A histidine on one of the target's helices sits in a ring of antibody side chains, with aromatic groups lying against it and a glutamate offering a hydrogen bond. It belongs to a stretch of the retrovirus-related Pol polyprotein from transposon TNT 1-94 of Lithospermum erythrorhizon, and the binder is an antibody Fv. All structures here are computed models, so every effect on binding is a prediction, not a measurement.

Target sequence: MSDEKTLTKIPHFDGHYDHWSELMENLLKVKGLWSMIEGGFVEPLDNALPNDHQMELLEESRVKDHQVKHYMFQAIEKTLFEQILDRRTSKIVWDALKKKYGGNAKVNR

Starting design: VH: EVQLQESGPGLVKPGGSLSLSCAASGFTLSDYFMSWVRQTPERGLEWVAYITKSGKTDYAPSTVKGRFTVSRDNAKNTLYLQMNSLTSEDTAVYYCAAERFGSFMTFAYWGQGTLVTVSS VL: DIQMTQSPASLSASVGDRVTITCRASENIGIYLAWYQQKPGKSPKLLVYNAKILAEGVPSRFSGSGSGTDFSLTISSLQPEDFATYYCQHALITPATFGSGTKLEIK

Numbering is sequential along each chain. Antibody residues carry a VH or VL label, and unlabelled residues are the target's.

At the start, VH F33, VH Y50, VH E99 and VH F104 gather around that histidine, H53. The second VH loop meets the acidic D52, E56 and E60 on the same helix, while VL covers the loop containing V42 and L45.

What does the framework mutation VL Y49F do?

Prediction: The candidate outperforms the start in silico and becomes the best design so far. The tyrosine rests against target G39, and the phenylalanine reaches E38 as well. Losing the hydroxyl may let the ring settle more closely against this helix end.

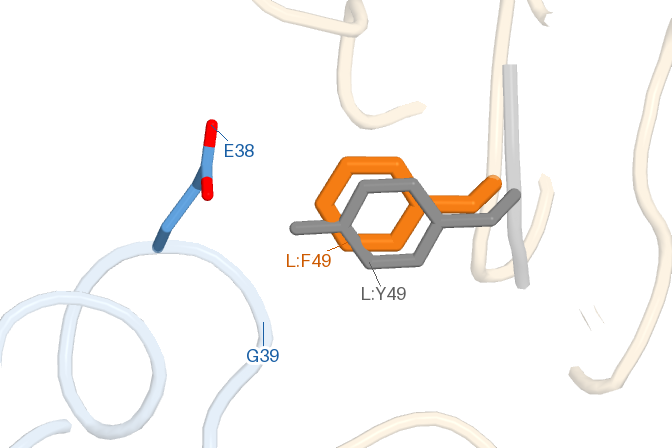
VL Y49F beside E38 and G39, with the old side chain gray, the new one orange and target residues blue. Here and below, any dashes link polar atoms that lie close in one sampled model; the text goes by what most predictions agree on, which may be fewer bonds.

How does VH S103F, in the third VH loop, fare?

Prediction: It ranks lower than the best design so far and is dropped. The serine only grazes L57, whereas the phenylalanine lies against S35 and G39. Meanwhile VL F49 loses G39, and VL E56 moves away from the like-charged E38. The new ring may be displacing the neighboring VL surface.

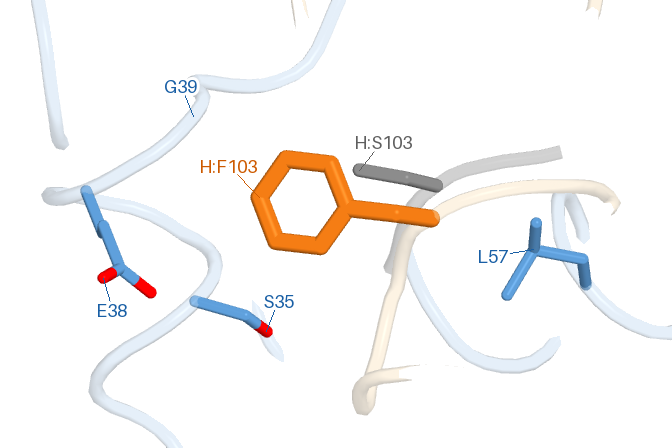
VH S103F with target S35, E38, G39 and L57.

What about VL E56Y, an acid exchanged for an aromatic ring?

Prediction: This scores below the best design so far, so the glutamate stays. VL E56 forms a salt bridge with K29 but also sits near the negative E38. Tyrosine makes little contact with either, which suggests that the bridge is worth more than relief from the repulsion.

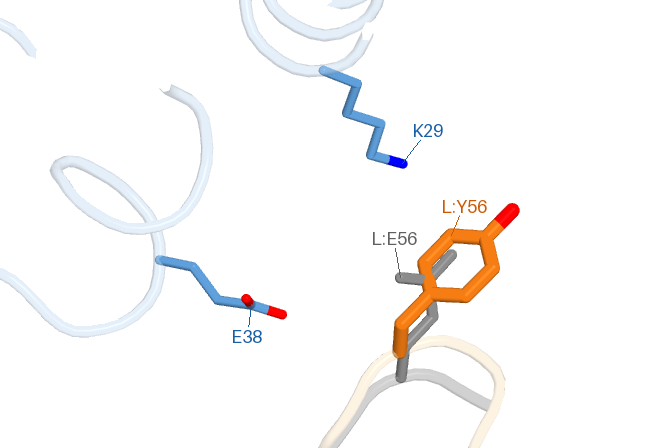
VL E56Y near target K29 and E38.

What happens when VH R100L and VL L92A come together?

Prediction: The pair ranks far higher, and both mutations are carried forward. VH R100 gives up its salt bridge with E38, and the leucine finds no lasting target contact. VL A92 does what the larger leucine does, touching L45 and hydrogen bonding to Q54 through its own backbone.

Elsewhere, VH E99 now presses against H53, VL E56 is no longer close to E38, and VL F49 loses G39. The antibody may be seating itself better around the histidine, but the contacts do not fully explain so large a gain, and neither mutation can be credited alone.

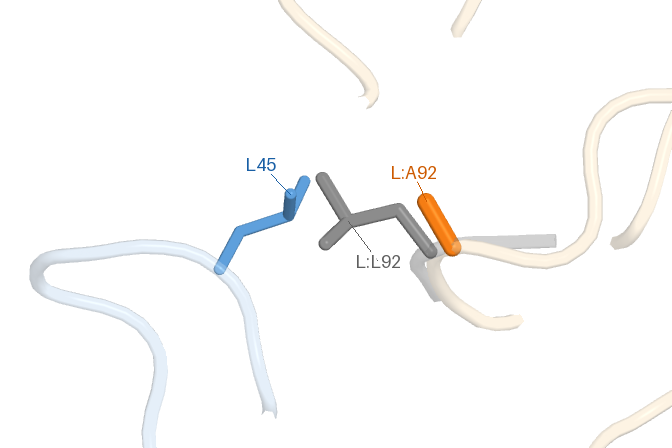
VL L92A next to target L45.

How does a candidate with VH Y50Q, VH F104H and VL Y32I compare?

Prediction: It underperforms by a wide margin in silico and is discarded. Before the change, VH Y50 and VH F104 flank H53, with the latter also on Q54, while VL Y32 covers V42 and hydrogen bonds to the E43 backbone. The candidate cannot be placed reliably on the target. Lost aromatic packing is a plausible cause, though the three effects cannot be separated.

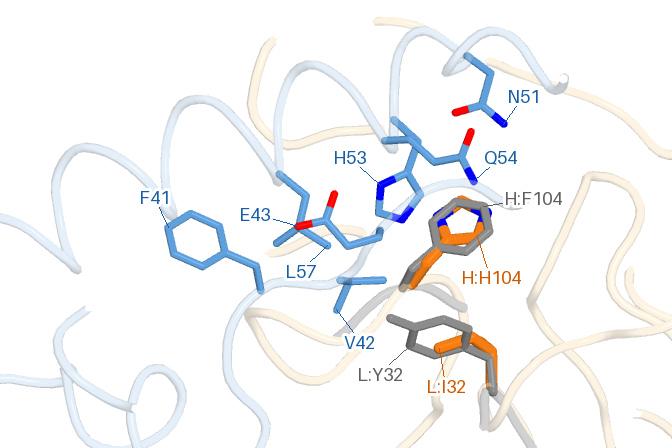
VH F104H and VL Y32I overlaid on the earlier pose, with target V42, E43, H53 and Q54.

What does VH S103Q change?

Prediction: It is predicted to be tolerated, ranking about level, and serine is retained. The serine skims V42, H53 and L57, and the glutamine is similarly loose against G39, G40, V42 and L57. VL Y32 picks up L45 without evident benefit.

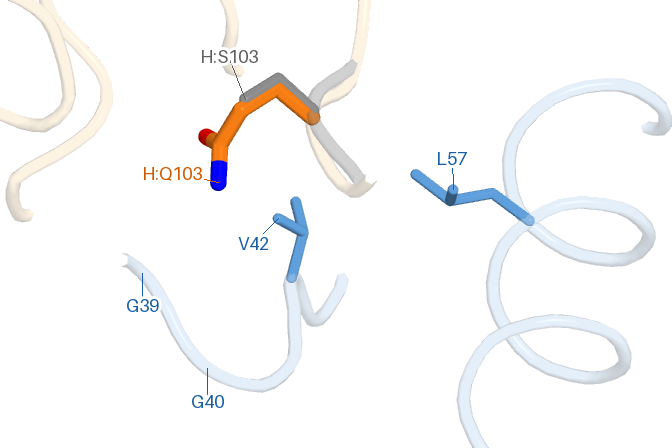
VH S103Q among target G39, G40, V42 and L57.

Where does the combination of VH K56N, VH F104W and VL L54Y land?

Prediction: It scores far below the best design so far, and none of it is kept. VH K56 normally lies against D52, VH F104 sits on H53 and Q54, and VL L54 just reaches E38. No dependable complex emerges for the candidate. Tryptophan may fit poorly beside H53, and removing a lysine near an aspartate could add to the cost.

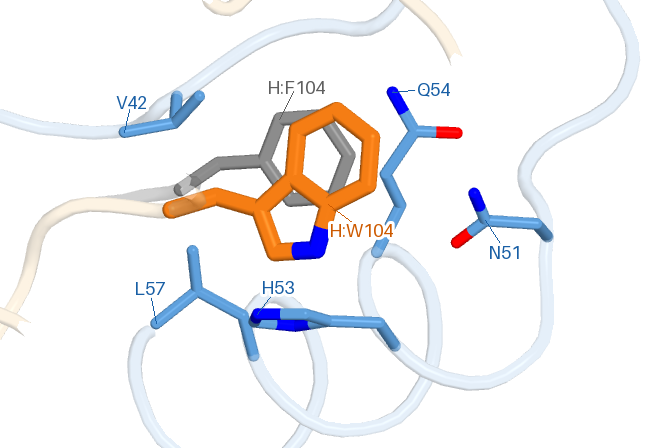
VH F104W placed on the earlier pose, near target N51, H53, Q54 and L57.

What follows from VH F33Y, VH F101P and VL G30N?

Prediction: The set is predicted to be advantageous and becomes the best design so far. VH Y33 keeps the ring's contacts with H53, E56 and L57, and now hydrogen bonds to E60 and the backbone of L57. VH P101 and VL N30 remain as marginal as their predecessors, near S35 and L45 respectively. VL Y32 gains packing against E43, while VH K53 loses its packing against E60 but keeps the salt bridge.

The hydroxyl is the most visible explanation, since it gives the ring a polar tip beside an acidic residue. No candidate tests it alone, however.

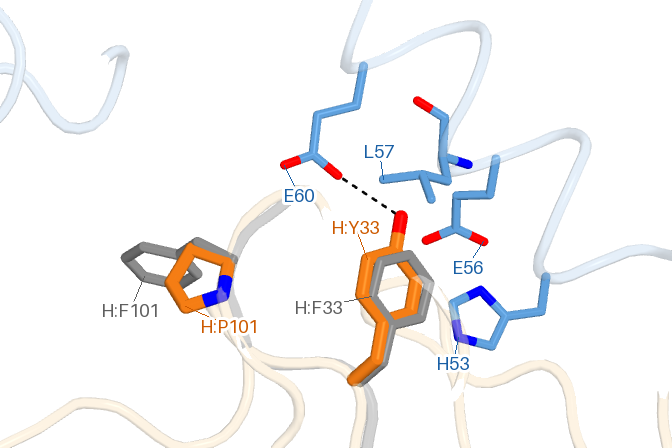
VH F33Y and VH F101P with target H53, E56, L57 and E60.

How do VH F104L, VL Y32K and VL N50E perform together?

Prediction: They rank much lower and are set aside. The mutations remove the VH ring on H53 and Q54 and the VL ring on V42 and E43. They also put an acid at a position bordering G39, next to the acidic E38. Any of these could matter, and the modelled arrangement is too uncertain to say which.

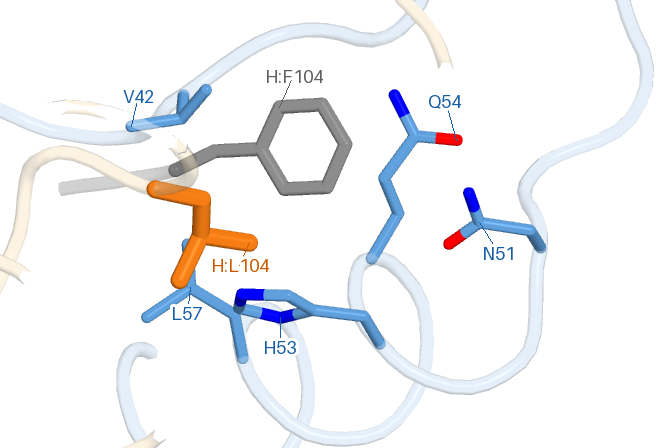
VH F104L superimposed on the earlier pose, with target V42, H53, Q54 and L57.

What is the effect of VH K56H, VH E99R and VL N30Q?

Prediction: The trio is predicted to be severely damaging and is not adopted. VH E99 both touches and hydrogen bonds to H53, so a longer side chain of opposite charge is a natural suspect. Yet the VH K56 contact with D52 is also at stake, while VL N30 only brushes L45. Without a trustworthy pose, the blame remains an inference.

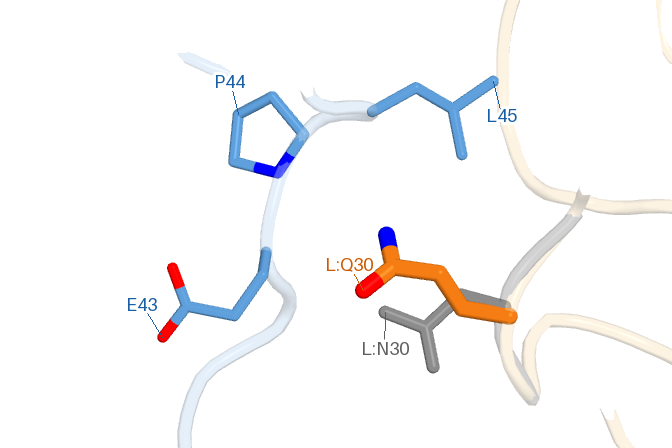
VL N30Q overlaid on the earlier pose, beside target E43, P44 and L45.

What if VH G102N adds a side chain to the third VH loop?

Prediction: The candidate underperforms in silico, so glycine stays. The glycine lies lightly against S35, G40, V42 and L57. Asparagine makes firmer contact with S35, but a hydrogen bond from VL T94 to N51 disappears. Filling this space may shift the antibody at the expense of contacts elsewhere.

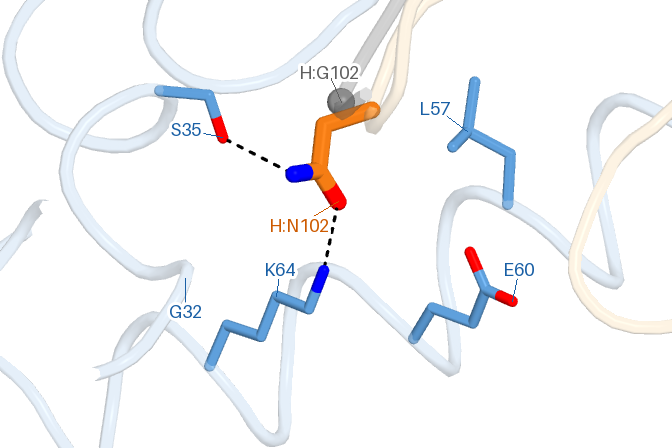
VH G102N with target G32, S35, L57, E60 and K64.

And VH P101S, one position earlier?

Prediction: It scores about the same, and proline remains. Both residues make only glancing contact with S35, so the proline's rigid ring does not appear essential.

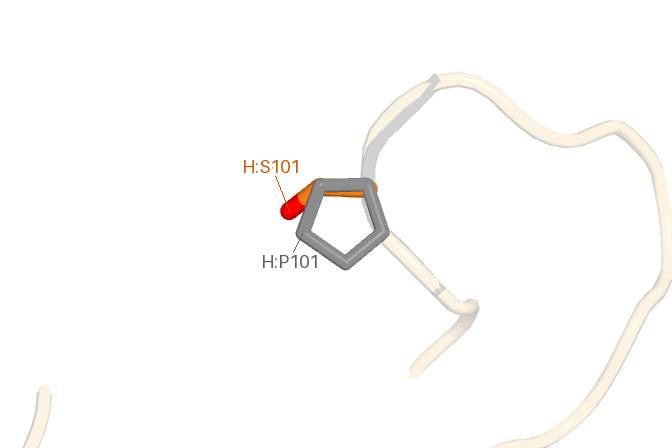
VH P101S, with no target residue close enough to draw.

How does the interface respond to VH K53H, VH S54K and VL T94N?

Prediction: This candidate ranks far lower and goes no further. In the best design so far, VH K53 forms a salt bridge with E60, both it and VH S54 hydrogen bond to target E56, and VL T94 bonds to N51. The candidate has no convincing docked position. A long lysine in place of the serine could disrupt that polar network, and histidine would probably be a poor partner for E60.

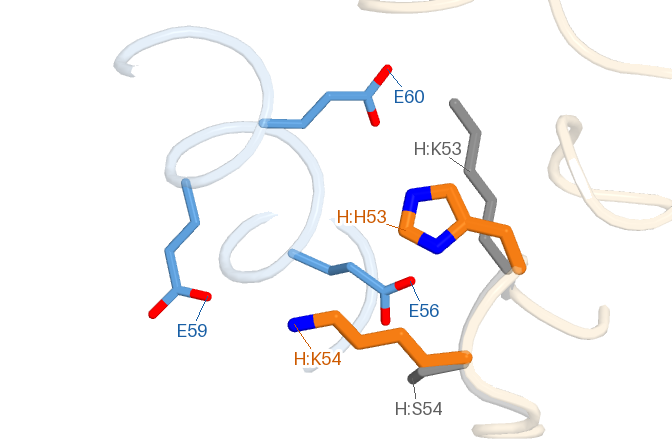
VH K53H and VH S54K set on the earlier pose, with target E56, E59 and E60.

What comes of VH G102S, VH F104Y and VL Y32I?

Prediction: The combination scores below the best design so far and is left behind. VH S102 gains a hydrogen bond to S35. VH Y104 keeps H53 and Q54, adds L57 and bonds to N51, and VH M105 closes in on H53. However, VL I32 holds only V42, losing both the packing and the backbone hydrogen bond at E43. That loss, or crowding at VH position 102, may outweigh the additions.

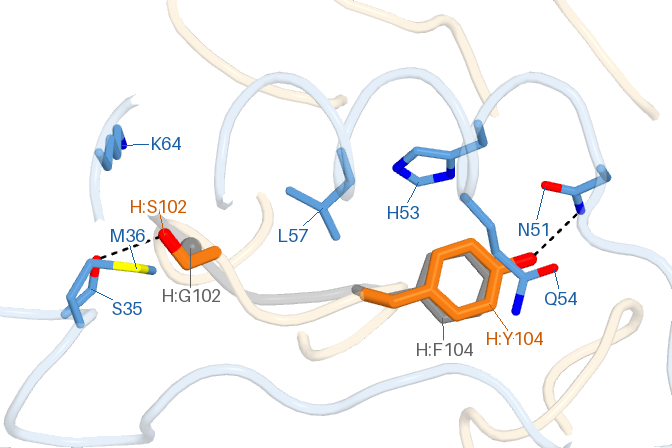
VH F104Y and VH G102S with target S35, N51, H53, Q54 and L57.

Where do VH Y50L, VH S103N and VH F104L leave the design?

Prediction: It underperforms heavily in silico, and the mutations are rejected. Both leucines replace rings that lie against H53, whereas VH S103 has only slight contact to lose. The new contacts cannot be modelled with confidence, but branched side chains may be poor substitutes for flat rings around the histidine.

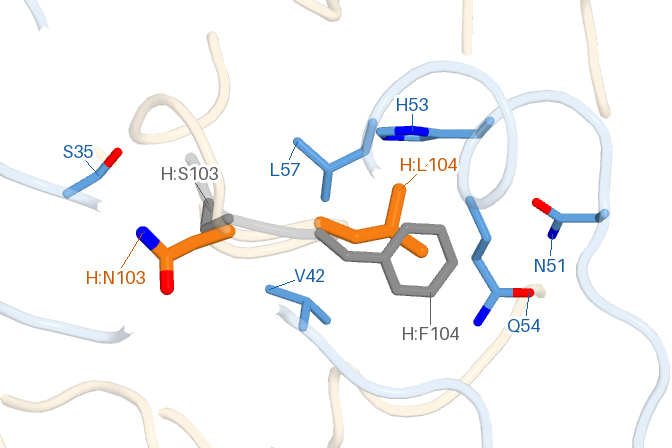
VH F104L and VH S103N mapped onto the earlier pose, with target S35, V42, H53, Q54 and L57.

How does VH S103Q behave now that the design includes VH Y33, VH P101 and VL N30?

Prediction: It again ranks about level, and serine is kept. Faint contacts with V42, H53 and L57 become faint contacts with G39, V42 and L57. A flexible polar side chain seems to fit here without finding a useful partner.

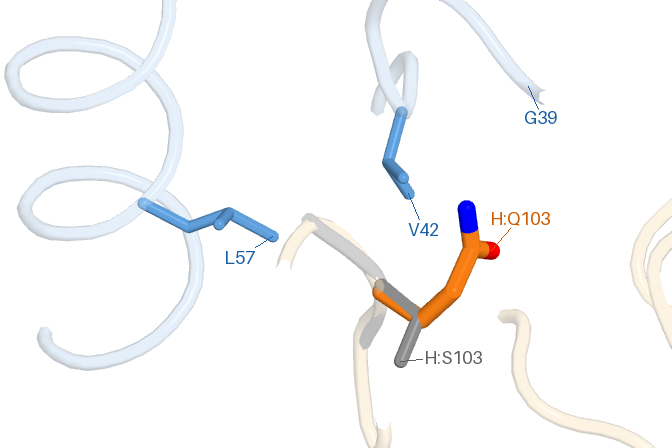
VH S103Q near target G39, V42 and L57.

What does VH G102H do?

Prediction: It is predicted to be strongly damaging, and glycine is retained. Where glycine hardly meets the target, histidine contacts S35, M36, E60 and K64 and hydrogen bonds to S61 and K64. VH K53 also escapes the like charge of K64. But VL Y32 loses its packing on E43, and VL E56 loses its salt bridge with K29. As with asparagine, local gains accompany VL losses, suggesting that the overall fit depends on glycine's small size or backbone freedom.

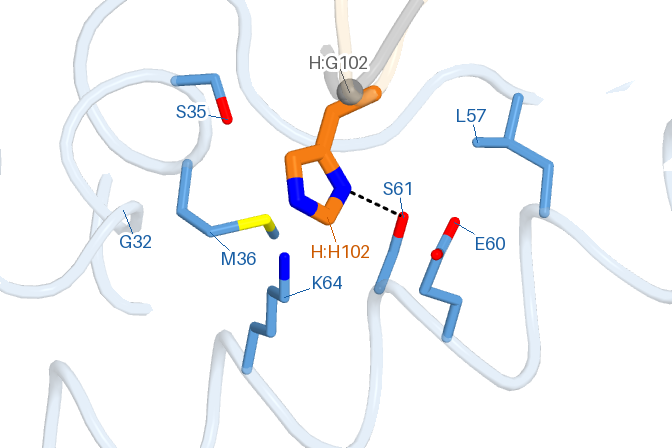
VH G102H among target S35, M36, E60, S61 and K64.

What about VH M105T with VL Y32K and VL N50T?

Prediction: The candidate scores far below the best design so far and is not taken up. VH M105 and VL N50 are only in fringe contact with H53 and G39 respectively, while VL Y32 engages V42 and E43 closely. Losing the tyrosine is the likeliest cause, though there is no reliable pose to confirm it.

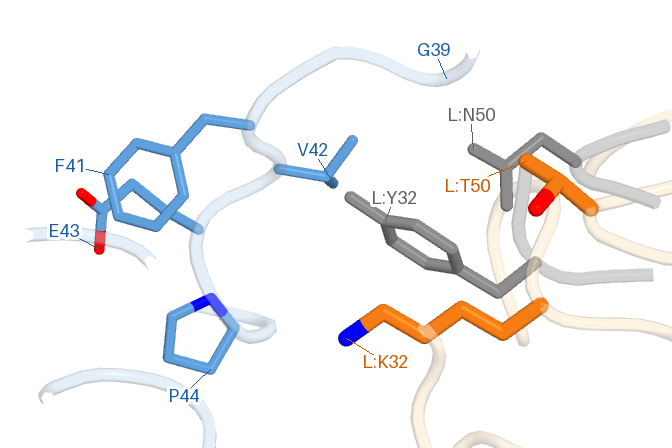
VL Y32K and VL N50T with target G39, F41, V42, E43 and P44.

The best design overall carries VH F33Y, VH R100L and VH F101P, together with VL G30N, VL Y49F and VL L92A. It ranks far higher than the start, and its interface is predicted with confidence.

Final design: VH: EVQLQESGPGLVKPGGSLSLSCAASGFTLSDYYMSWVRQTPERGLEWVAYITKSGKTDYAPSTVKGRFTVSRDNAKNTLYLQMNSLTSEDTAVYYCAAELPGSFMTFAYWGQGTLVTVSS VL: DIQMTQSPASLSASVGDRVTITCRASENINIYLAWYQQKPGKSPKLLVFNAKILAEGVPSRFSGSGSGTDFSLTISSLQPEDFATYYCQHAAITPATFGSGTKLEIK

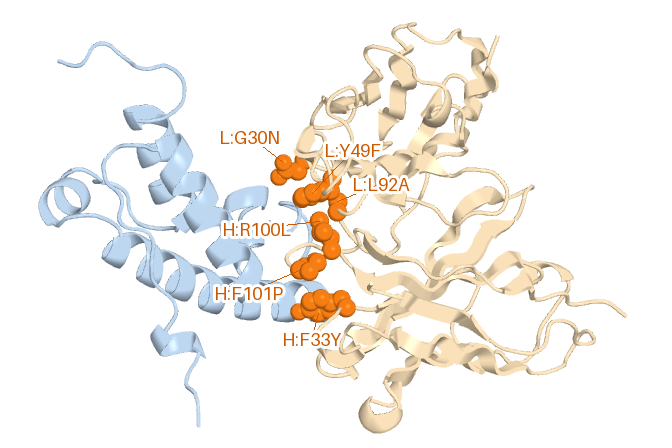
The whole final complex, with the target pale blue, the binder pale orange and side chains that differ from the start as orange spheres.

For this target, the predictions favor an aromatic surround for H53, built from VH Y33, VH Y50 and VH F104, with VH E99 as a hydrogen bond partner. Along the acidic face of that helix, they favor hydroxyls and positive charges: VH T52 and VH S54 at E56, VH Y33 and VH K53 at E60, and VH K56 at D52. VL Y32 supplies a ring and a hydroxyl for V42 and E43. These preferences rest on modelled contacts and grouped mutations, so the weight of each residue is uncertain.

Single mutations support phenylalanine at VL 49 beside E38, an acid at VL 56 for K29, and glycine at VH 102. Alanine suffices at VL 92, where the hydrogen bond comes from the backbone, and in its company VH 100 needs no salt bridge. VH 101 accepts serine and VH 103 accepts glutamine. The predictions argue against stripping out the central aromatic rings, enlarging VH 102 or putting phenylalanine at VH 103, since extra contacts at those last two positions can come at the cost of existing ones in VL.